# Redesigning a nanobody against a DUF4442 protein

The target was a DUF4442 domain-containing protein from Pseudobdellovibrionaceae.

Target sequence: MSKGIELEQNLRQQLQNAKDGLKSQLEERGIRLSAADLAALLEEVSPKASHAALSYALDIVRPFSAGMGLRISRLSDTQVEMVVPARTRNLNEVKTMHEGALVTAAIEAAKLLWMRHAPMGSFEINVTRLESELFKVTSEECRVRMELPETVREVVLAEVRDHREAKAEVELKVFDSNDQAVAEFRLHLSFKHTPALPGSEG

Starting nanobody, numbered sequentially along the chain: EVQLQESGGGLVQAGGSLRLSCAASGSPLSALDTGWYRQAPGKQREVVAVIQRSGSTLYVDSVKGRFTISRDNAKNTVYLQMNSLKPEDTAVYYCNVYVYGRESYDEWGKGTLVTVSS

Here is the predicted structure of the unmutated complex.
Amino acid sequence: MSKGIELEQNLRQQLQNAKDGLKSQLEERGIRLSAADLAALLEEVSPKASHAALSYALDIVRPFSAGMGLRISRLSDTQVEMVVPARTRNLNEVKTMHEGALVTAAIEAAKLLWMRHAPMGSFEINVTRLESELFKVTSEECRVRMELPETVREVVLAEVRDHREAKAEVELKVFDSNDQAVAEFRLHLSFKHTPALPGSEG
Amino acid sequence: EVQLQESGGGLVQAGGSLRLSCAASGSPLSALDTGWYRQAPGKQREVVAVIQRSGSTLYVDSVKGRFTISRDNAKNTVYLQMNSLKPEDTAVYYCNVYVYGRESYDEWGKGTLVTVSS
């Protein structure tokens, strides 16, 4: 078995074991495992495998988006791209991409990119207003992209640190398989400090 | 190809006011996110305020209530009104823009010095 295949098998097993044990502990205490917690664990094991493993973990951890097959195709300090596959769960009755699937992916992508910059349990993100424009109907898979300028990130993180809450606007664009624009979203986000996890230094 | 030119820096006594300007060419500021940064001697450059292309503004705590960022789209200029200045506000102030596009990038001004004397 190649080293890459063995690493992937070990990662899946380690993730399953950790999830089972942590889920039981967290459920007893009412604590929810965040996507940022999963990302931190997976990046320590293999950065190259992290997108696939993180996509799988999000499909399990996020009940509303479970079964959508959302896939992270890009995730850096400033960028995220999330793929919305053209599967039955994401299509409407006439077999075109459901607008709700695109909205869901946009919200998840925005939260994922912001959570990348949060220590475990440091803040939570809520959408307080959503504005959208839908340019075309498509039956193809879609790609949702967001960029996060450092200037915006730095101010928001400073505000959450100093005032326990902040607000920001983010824009996401949706493209079809030919890079043609499908939709555009503006999300108004509220950031609120989350209490520190037990055992962490405050 | 966006070019930025800051102005309005100078020497001012504590408690005084200054207005910094960042004039842009090559792209409308209404299509860009614009930030003011500052770098005090011996310290790392830090963000002070941001105006998003939507017009929404964000401030760090140390300047809230004292500084106001604003944009004049007709003049393609962003301002930082600095009131109740303190000696710790002494720094070189830089304008920064984030240019959205196929290949997004940041552009920086050359900076303008603000000195606040006690």

All structures and outcomes here were computed by comparing predicted interfaces, and none was measured.

Round 1. E103S replaced a glutamate in the nanobody's CDR3 that had no lasting contact with the target. Scoring the change suggested better binding, and the variant became the parent sequence. The serine made no lasting contact either, but the hydrogen bond to target E147 passed from the nanobody's S104 to its G101 backbone. Removing a negative charge from a loop facing a glutamate may have eased repulsion.

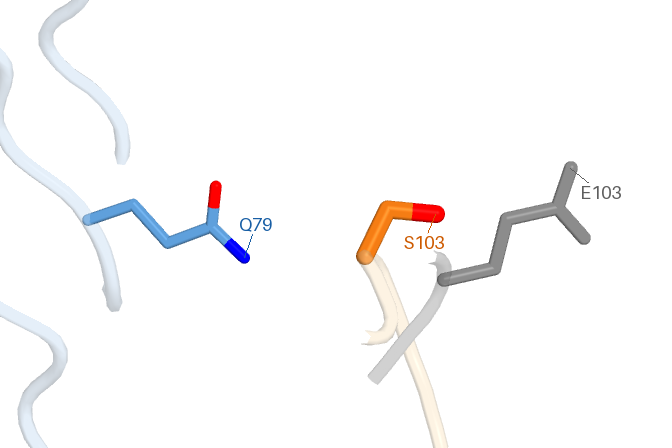
E103S near target Q79, with the old side chain in gray, the new one in orange and target residues in blue. The close-ups each come from a single predicted structure, whose polar contacts are dashed; the text follows the consensus of the predictions, so the two can differ.

Round 2. L58Y altered a CDR2 leucine resting on target V155. With it came V99T, Y100F and G101R in CDR3, where the valine grazed target E147, the tyrosine lay against E147 and P149, and the glycine backbone bonded to E147. The predicted outcome for target engagement was a large loss, so the parent sequence stayed. The model could not place the variant reliably, and no single change could be blamed.

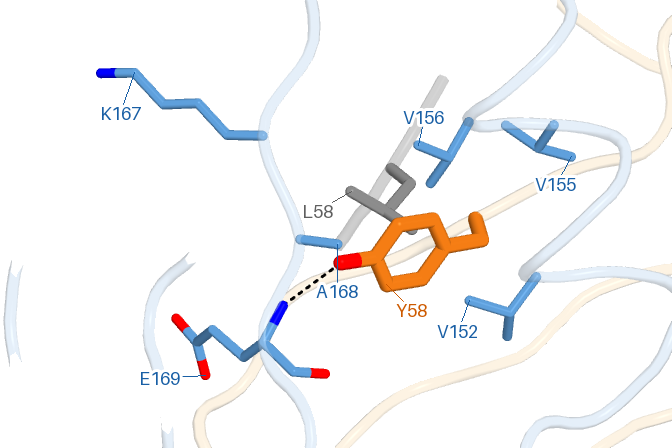
L58Y with target V152, V155, V156 and K167 to E169.

Round 3. Q52E and S56N both fell in CDR2. The glutamine touched target V152 and hydrogen-bonded to the backbone of E169, while the serine only brushed E169. Owing to these changes, the modelled complex weakened sharply, and the pair was dropped. No dependable binding position emerged. Q52E is the likelier culprit, since glutamate brings a negative charge toward E169 and lacks glutamine's hydrogen-bond donor.

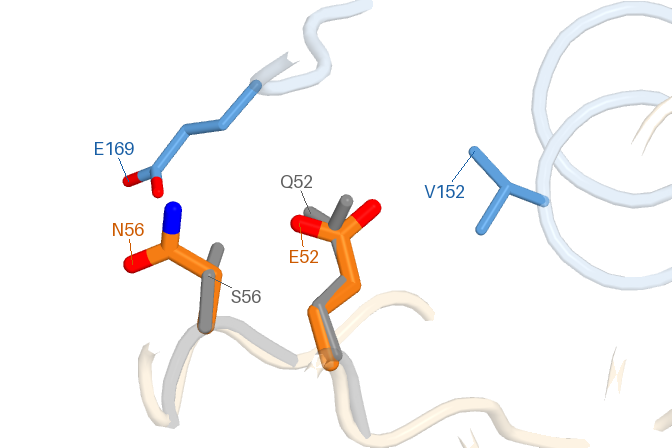
Q52E and S56N with target V152 and E169.

Round 4. R53M, S56G and L58R changed CDR2, and Y98N changed CDR3. On the target, the arginine had formed a salt bridge with E171 while lying near K173, the serine had skimmed E169, and the leucine had touched V155. The tyrosine had bonded to E147 and leaned on P149. The model suggested that the set severely hindered recognition, and it was discarded. The placement was too uncertain to read, but giving up a salt bridge, a hydrophobic contact and an aromatic contact together was plausibly too much.

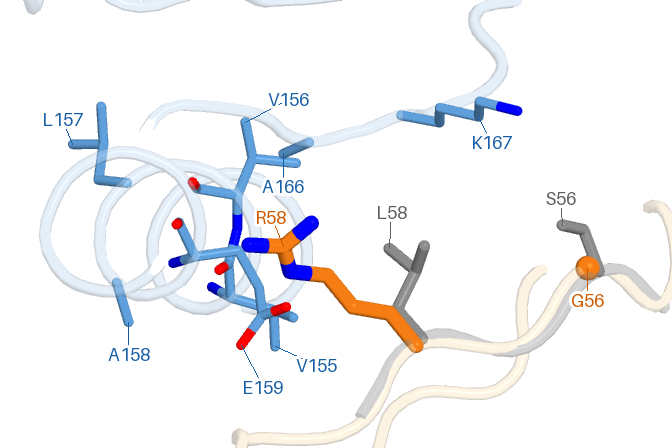
L58R and S56G beside target V155 to E159, A166 and K167.

Round 5. D33W replaced a CDR1 aspartate that sat against target P149. Scoring it suggested far poorer binding, and the parent sequence was kept. This one change left the model unable to settle on an arrangement. Tryptophan may simply be too bulky for the space beside the proline.

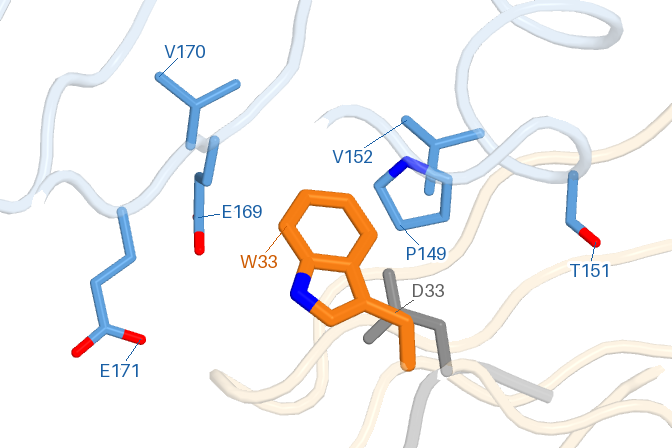
D33W with target P149, T151, V152 and E169 to E171.

Round 6. L58Y returned, this time with Y98P, R102N and S103T in CDR3. The leucine lay on target V155, and the tyrosine engaged E147 and P149. The arginine grazed target Q79 and E147, and the serine had no regular partner. The computed outcome was a steep loss, and nothing was carried forward. No trustworthy complex formed. Proline would remove the tyrosine's hydrogen bond and constrain the loop's backbone, though the other changes may have contributed.

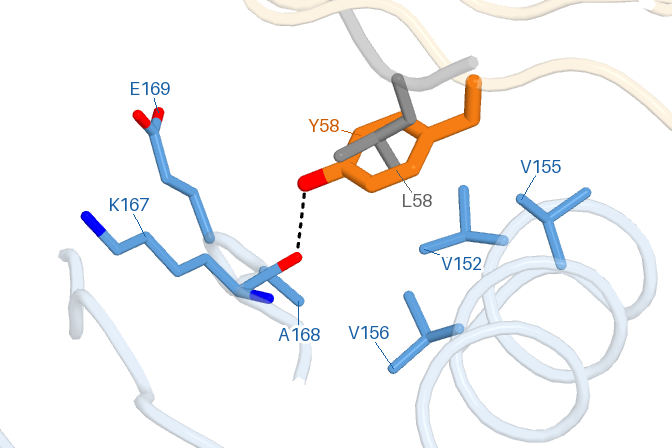
L58Y beside target V152, V155, V156 and K167 to E169.

Round 7. G35T in CDR1 and S104V in CDR3 changed residues with no persistent target contact. With these changes, the predicted complex strengthened, giving a new parent sequence. The threonine lightly touched target T151, while the valine stayed out of contact. Elsewhere, nanobody V47 reached target T151, L58 reached V156, and S103 bonded to Q79. The nanobody's Y37 and V47 let go of target E154, and its V50 left T151. The benefit may have come from this reseating, but it could not be assigned to either change.

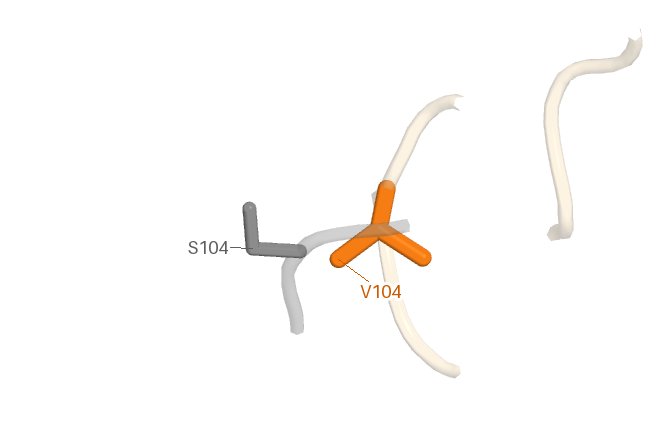
S104V, with no target residue close enough to be drawn.

Round 8. Q52I replaced the CDR2 glutamine that touched target V152 and bonded to the E169 backbone. Y105D replaced a CDR3 tyrosine that lay against target T151 and hydrogen-bonded to it and to the backbone at E150 and T151. The model suggested that the pair hindered recognition, so the parent sequence stood. The nanobody shifted, with the isoleucine touching target V152 and V155 and the aspartate out of contact. The added hydrophobic contact apparently did not make up for the lost hydrogen bonds.

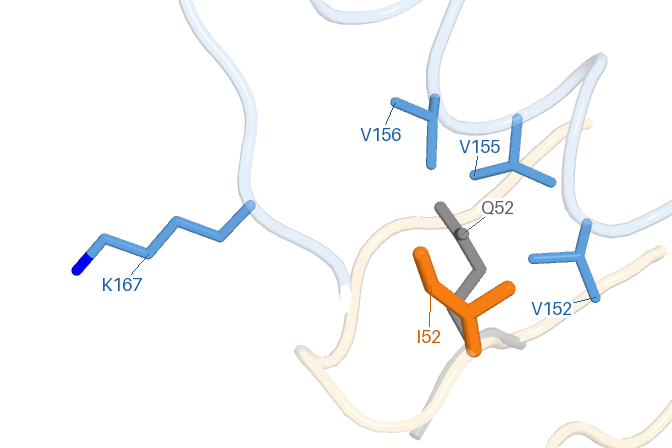
Q52I with target V152, V155, V156 and K167.

Round 9. S54W, S56N and Y59M changed CDR2, and R102K changed CDR3. S54 had hydrogen-bonded to target E169, S56 had rested against that residue, Y59 had brushed target V155, and R102 had no regular contact. Scoring the set suggested better binding, and it became the parent sequence. The tryptophan kept a hydrogen bond to target E169 and spread across E169, V170, E171 and R186. The other new residues behaved much like their predecessors, while nanobody T35 settled against target T151 and Y100 left P149. The broad indole ring, which can also donate a hydrogen bond, was the likeliest source of the gain, though it was not introduced alone.

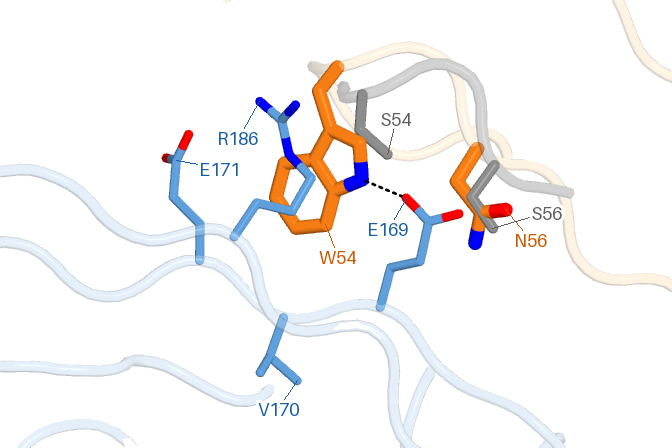
S54W and S56N with target E169, V170, E171 and R186.

Round 10. W54E replaced that CDR2 tryptophan, which covered target E169 to E171 and R186. The predicted outcome for engagement was a large loss, and the tryptophan stayed. The nanobody moved, leaving the glutamate against target E169 and H188, with a backbone hydrogen bond to E169 and the like charge of E131 nearby. A new salt bridge from nanobody D33 to target R186 did not compensate. Losing the ring and adding an acid among acids probably both hurt.

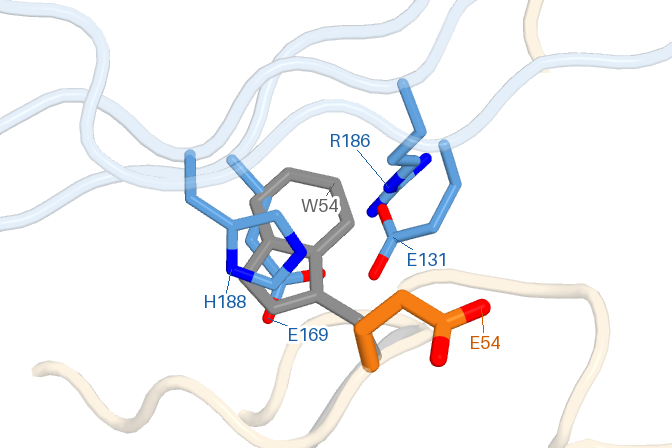
W54E with target E131, E169, R186 and H188.

Round 11. W54S restored the original serine in place of the ring lying over target E169 to E171 and R186. G101S replaced the CDR3 glycine whose backbone bonded to target E147. Owing to these changes, the modelled complex weakened greatly, and both were dropped. The nanobody shifted again. S54 bonded to target E169 without the wider packing, and S101 merely grazed target K173. Because earlier parent sequences had managed with S54, the loss of the glycine's bond may have mattered alongside the loss of the ring.

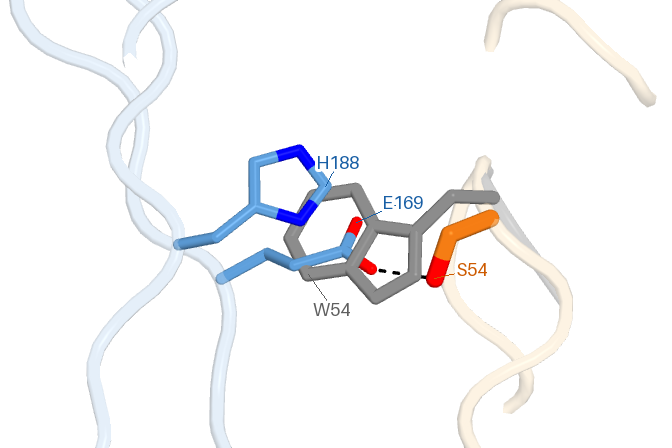
W54S with target E169 and H188.

Round 12. D33E lengthened the CDR1 aspartate, which by now only skimmed target P149 and V152. N56L replaced the CDR2 asparagine resting on target E169. The model suggested that the pair strongly hindered recognition, and it was set aside. The glutamate lay against target P149 and the leucine against A168 and E169. These contacts did not explain so large a drop.

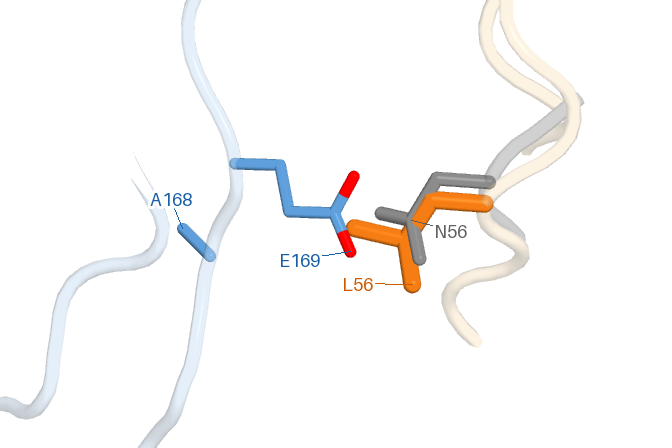
N56L with target A168 and E169.

Round 13. L58F enlarged the CDR2 leucine that sat against target V152 and V156. Scoring it suggested poorer binding, so the leucine remained. The phenylalanine touched both valines and also target V155 and A168, but nanobody T35 lost its contact with target T151. The rigid ring may have fitted this hydrophobic patch less comfortably, which would also be consistent with the losses in both rounds containing L58Y.

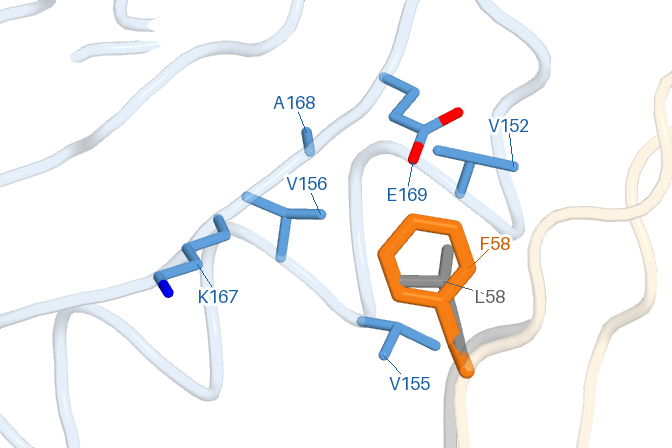
L58F with target V152, V155, V156 and K167 to E169.

Round 14. S103G removed a CDR3 side chain from a residue that hydrogen-bonded to target Q79 and E147. The computed outcome was essentially no change, and the parent sequence was retained. The glycine lost those bonds. Nanobody Y100 regained target P149, while T35, Y37 and V47 slipped off target T151. The serine's bonds appeared dispensable, suggesting that the gain in round 1 came mostly from removing the glutamate.

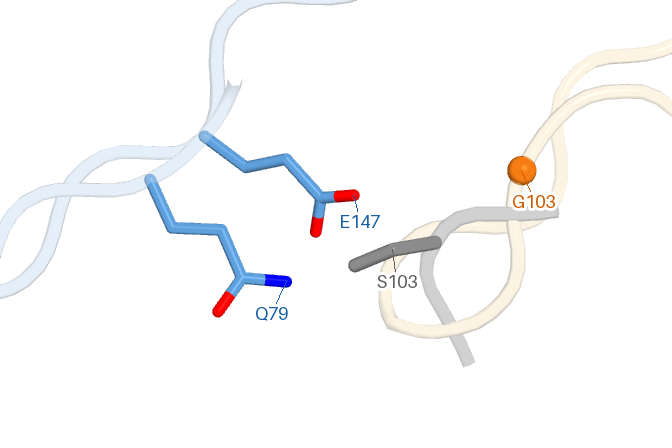
S103G with target Q79 and E147.

Round 15. Y98D, Y100T, S103R and Y105F all fell in CDR3. Y98 had bonded to target E147 and touched P149, and Y100 had leaned on E147. S103 had bonded to target Q79 and E147, and Y105 to E150 and T151. With these changes, the predicted complex weakened, and the set was not kept. The aspartate still touched target P149 and the threonine made a backbone bond to Q79, but the arginine and phenylalanine had no lasting partners. Phenylalanine's failure to hold the contacts at position 105 pointed to a role for the tyrosine hydroxyl, though its share of the loss was unknown.

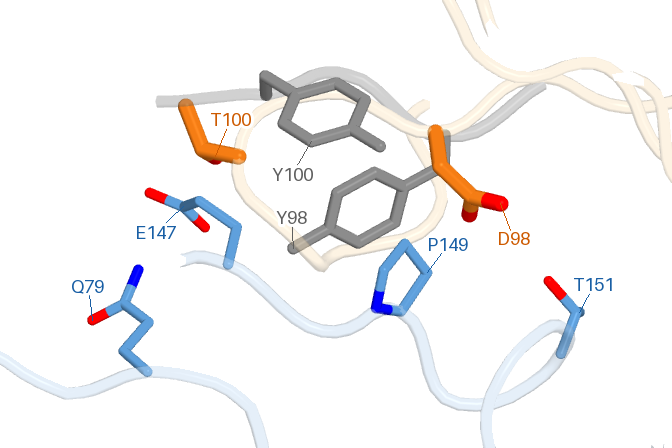
Y100T and Y98D with target Q79, E147, P149 and T151.

Round 16. D33E in CDR1 was combined with N56T and L58A in CDR2 and Y105K in CDR3. On the target, the old residues had respectively grazed P149 and V152, rested on E169, covered V152 and V156, and bonded to E150 and T151. The model suggested that the combination severely hindered recognition, leaving the parent sequence in place. It found no convincing placement. Shrinking the leucine and removing the tyrosine could each have cost a foothold on the target helix, and D33E had also featured in round 12's decline.

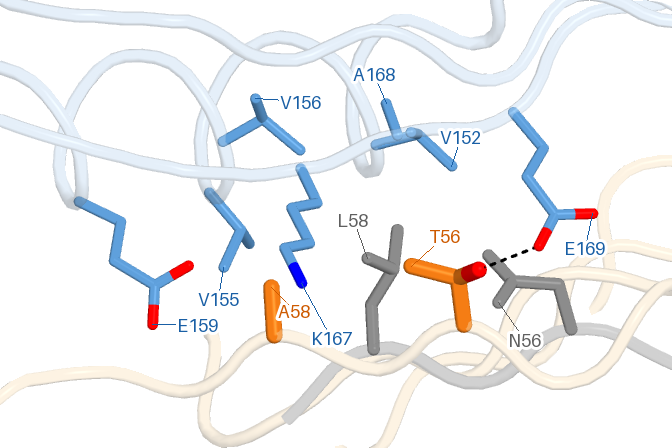
L58A and N56T with target V152, V155, V156, E159 and K167 to E169.

Round 17. D33L replaced the CDR1 aspartate in light contact with target P149 and V152. Scoring it suggested roughly unchanged binding, and it was not adopted. The leucine lay against target P149, while nanobody Q52 lost touch with target V152. The charge at position 33 seemed unnecessary, and size or shape may better explain why leucine was tolerated and tryptophan was not.

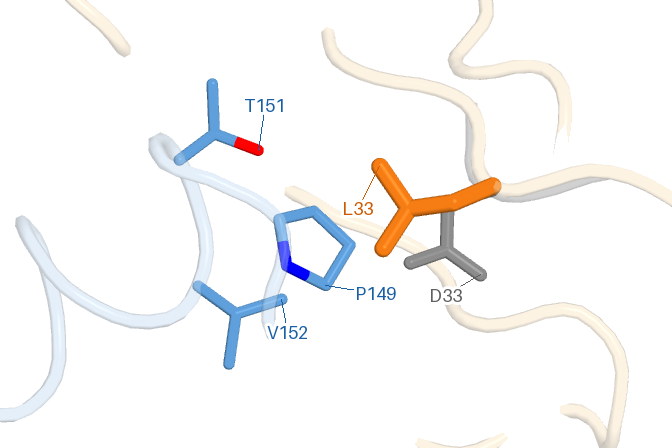
D33L with target P149, T151 and V152.

The best design overall came from round 9 and carried G35T, S54W, S56N, Y59M, R102K, E103S and S104V. Its interface was modelled with confidence, and it was predicted to bind far better than the starting nanobody.

Final sequence: EVQLQESGGGLVQAGGSLRLSCAASGSPLSALDTTWYRQAPGKQREVVAVIQRWGNTLMVDSVKGRFTISRDNAKNTVYLQMNSLKPEDTAVYYCNVYVYGKSVYDEWGKGTLVTVSS

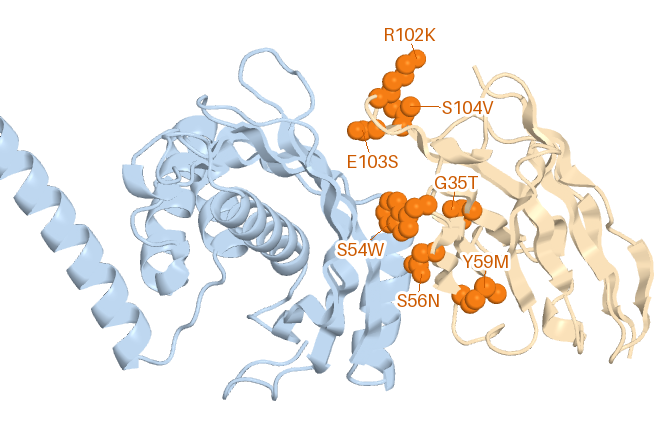
The final complex, with the target in pale blue, the nanobody in pale orange and the side chains that differ from the start as orange spheres.

The predictions favored a binder that fits the target's helix with modest hydrophobic side chains and meets the surrounding acids with hydrogen-bond donors and positive charges. On the helix, nanobody T35, Y37, V47, V50 and Y105 gathered around target T151, while L58, preferred over phenylalanine, covered V152 and V156. On the neighboring strand, a tryptophan at nanobody position 54 spanned target E169 to E171 and R186, with Q52 bonding to the E169 backbone and R53 pairing with E171. Nanobody Y98, Y100 and G101 held target E147, and framework residues D61 and K64, which were never varied, met target H163 and E159.

The clearest things to avoid, according to the model, were glutamate at nanobody positions 54 and 103 and large aromatic rings at 33 and 58. It also favored keeping Q52, R53, G101 and the CDR3 tyrosines, although these were only ever changed in combinations. Leucine at 33 and glycine at 103 were each tolerated without a predicted gain.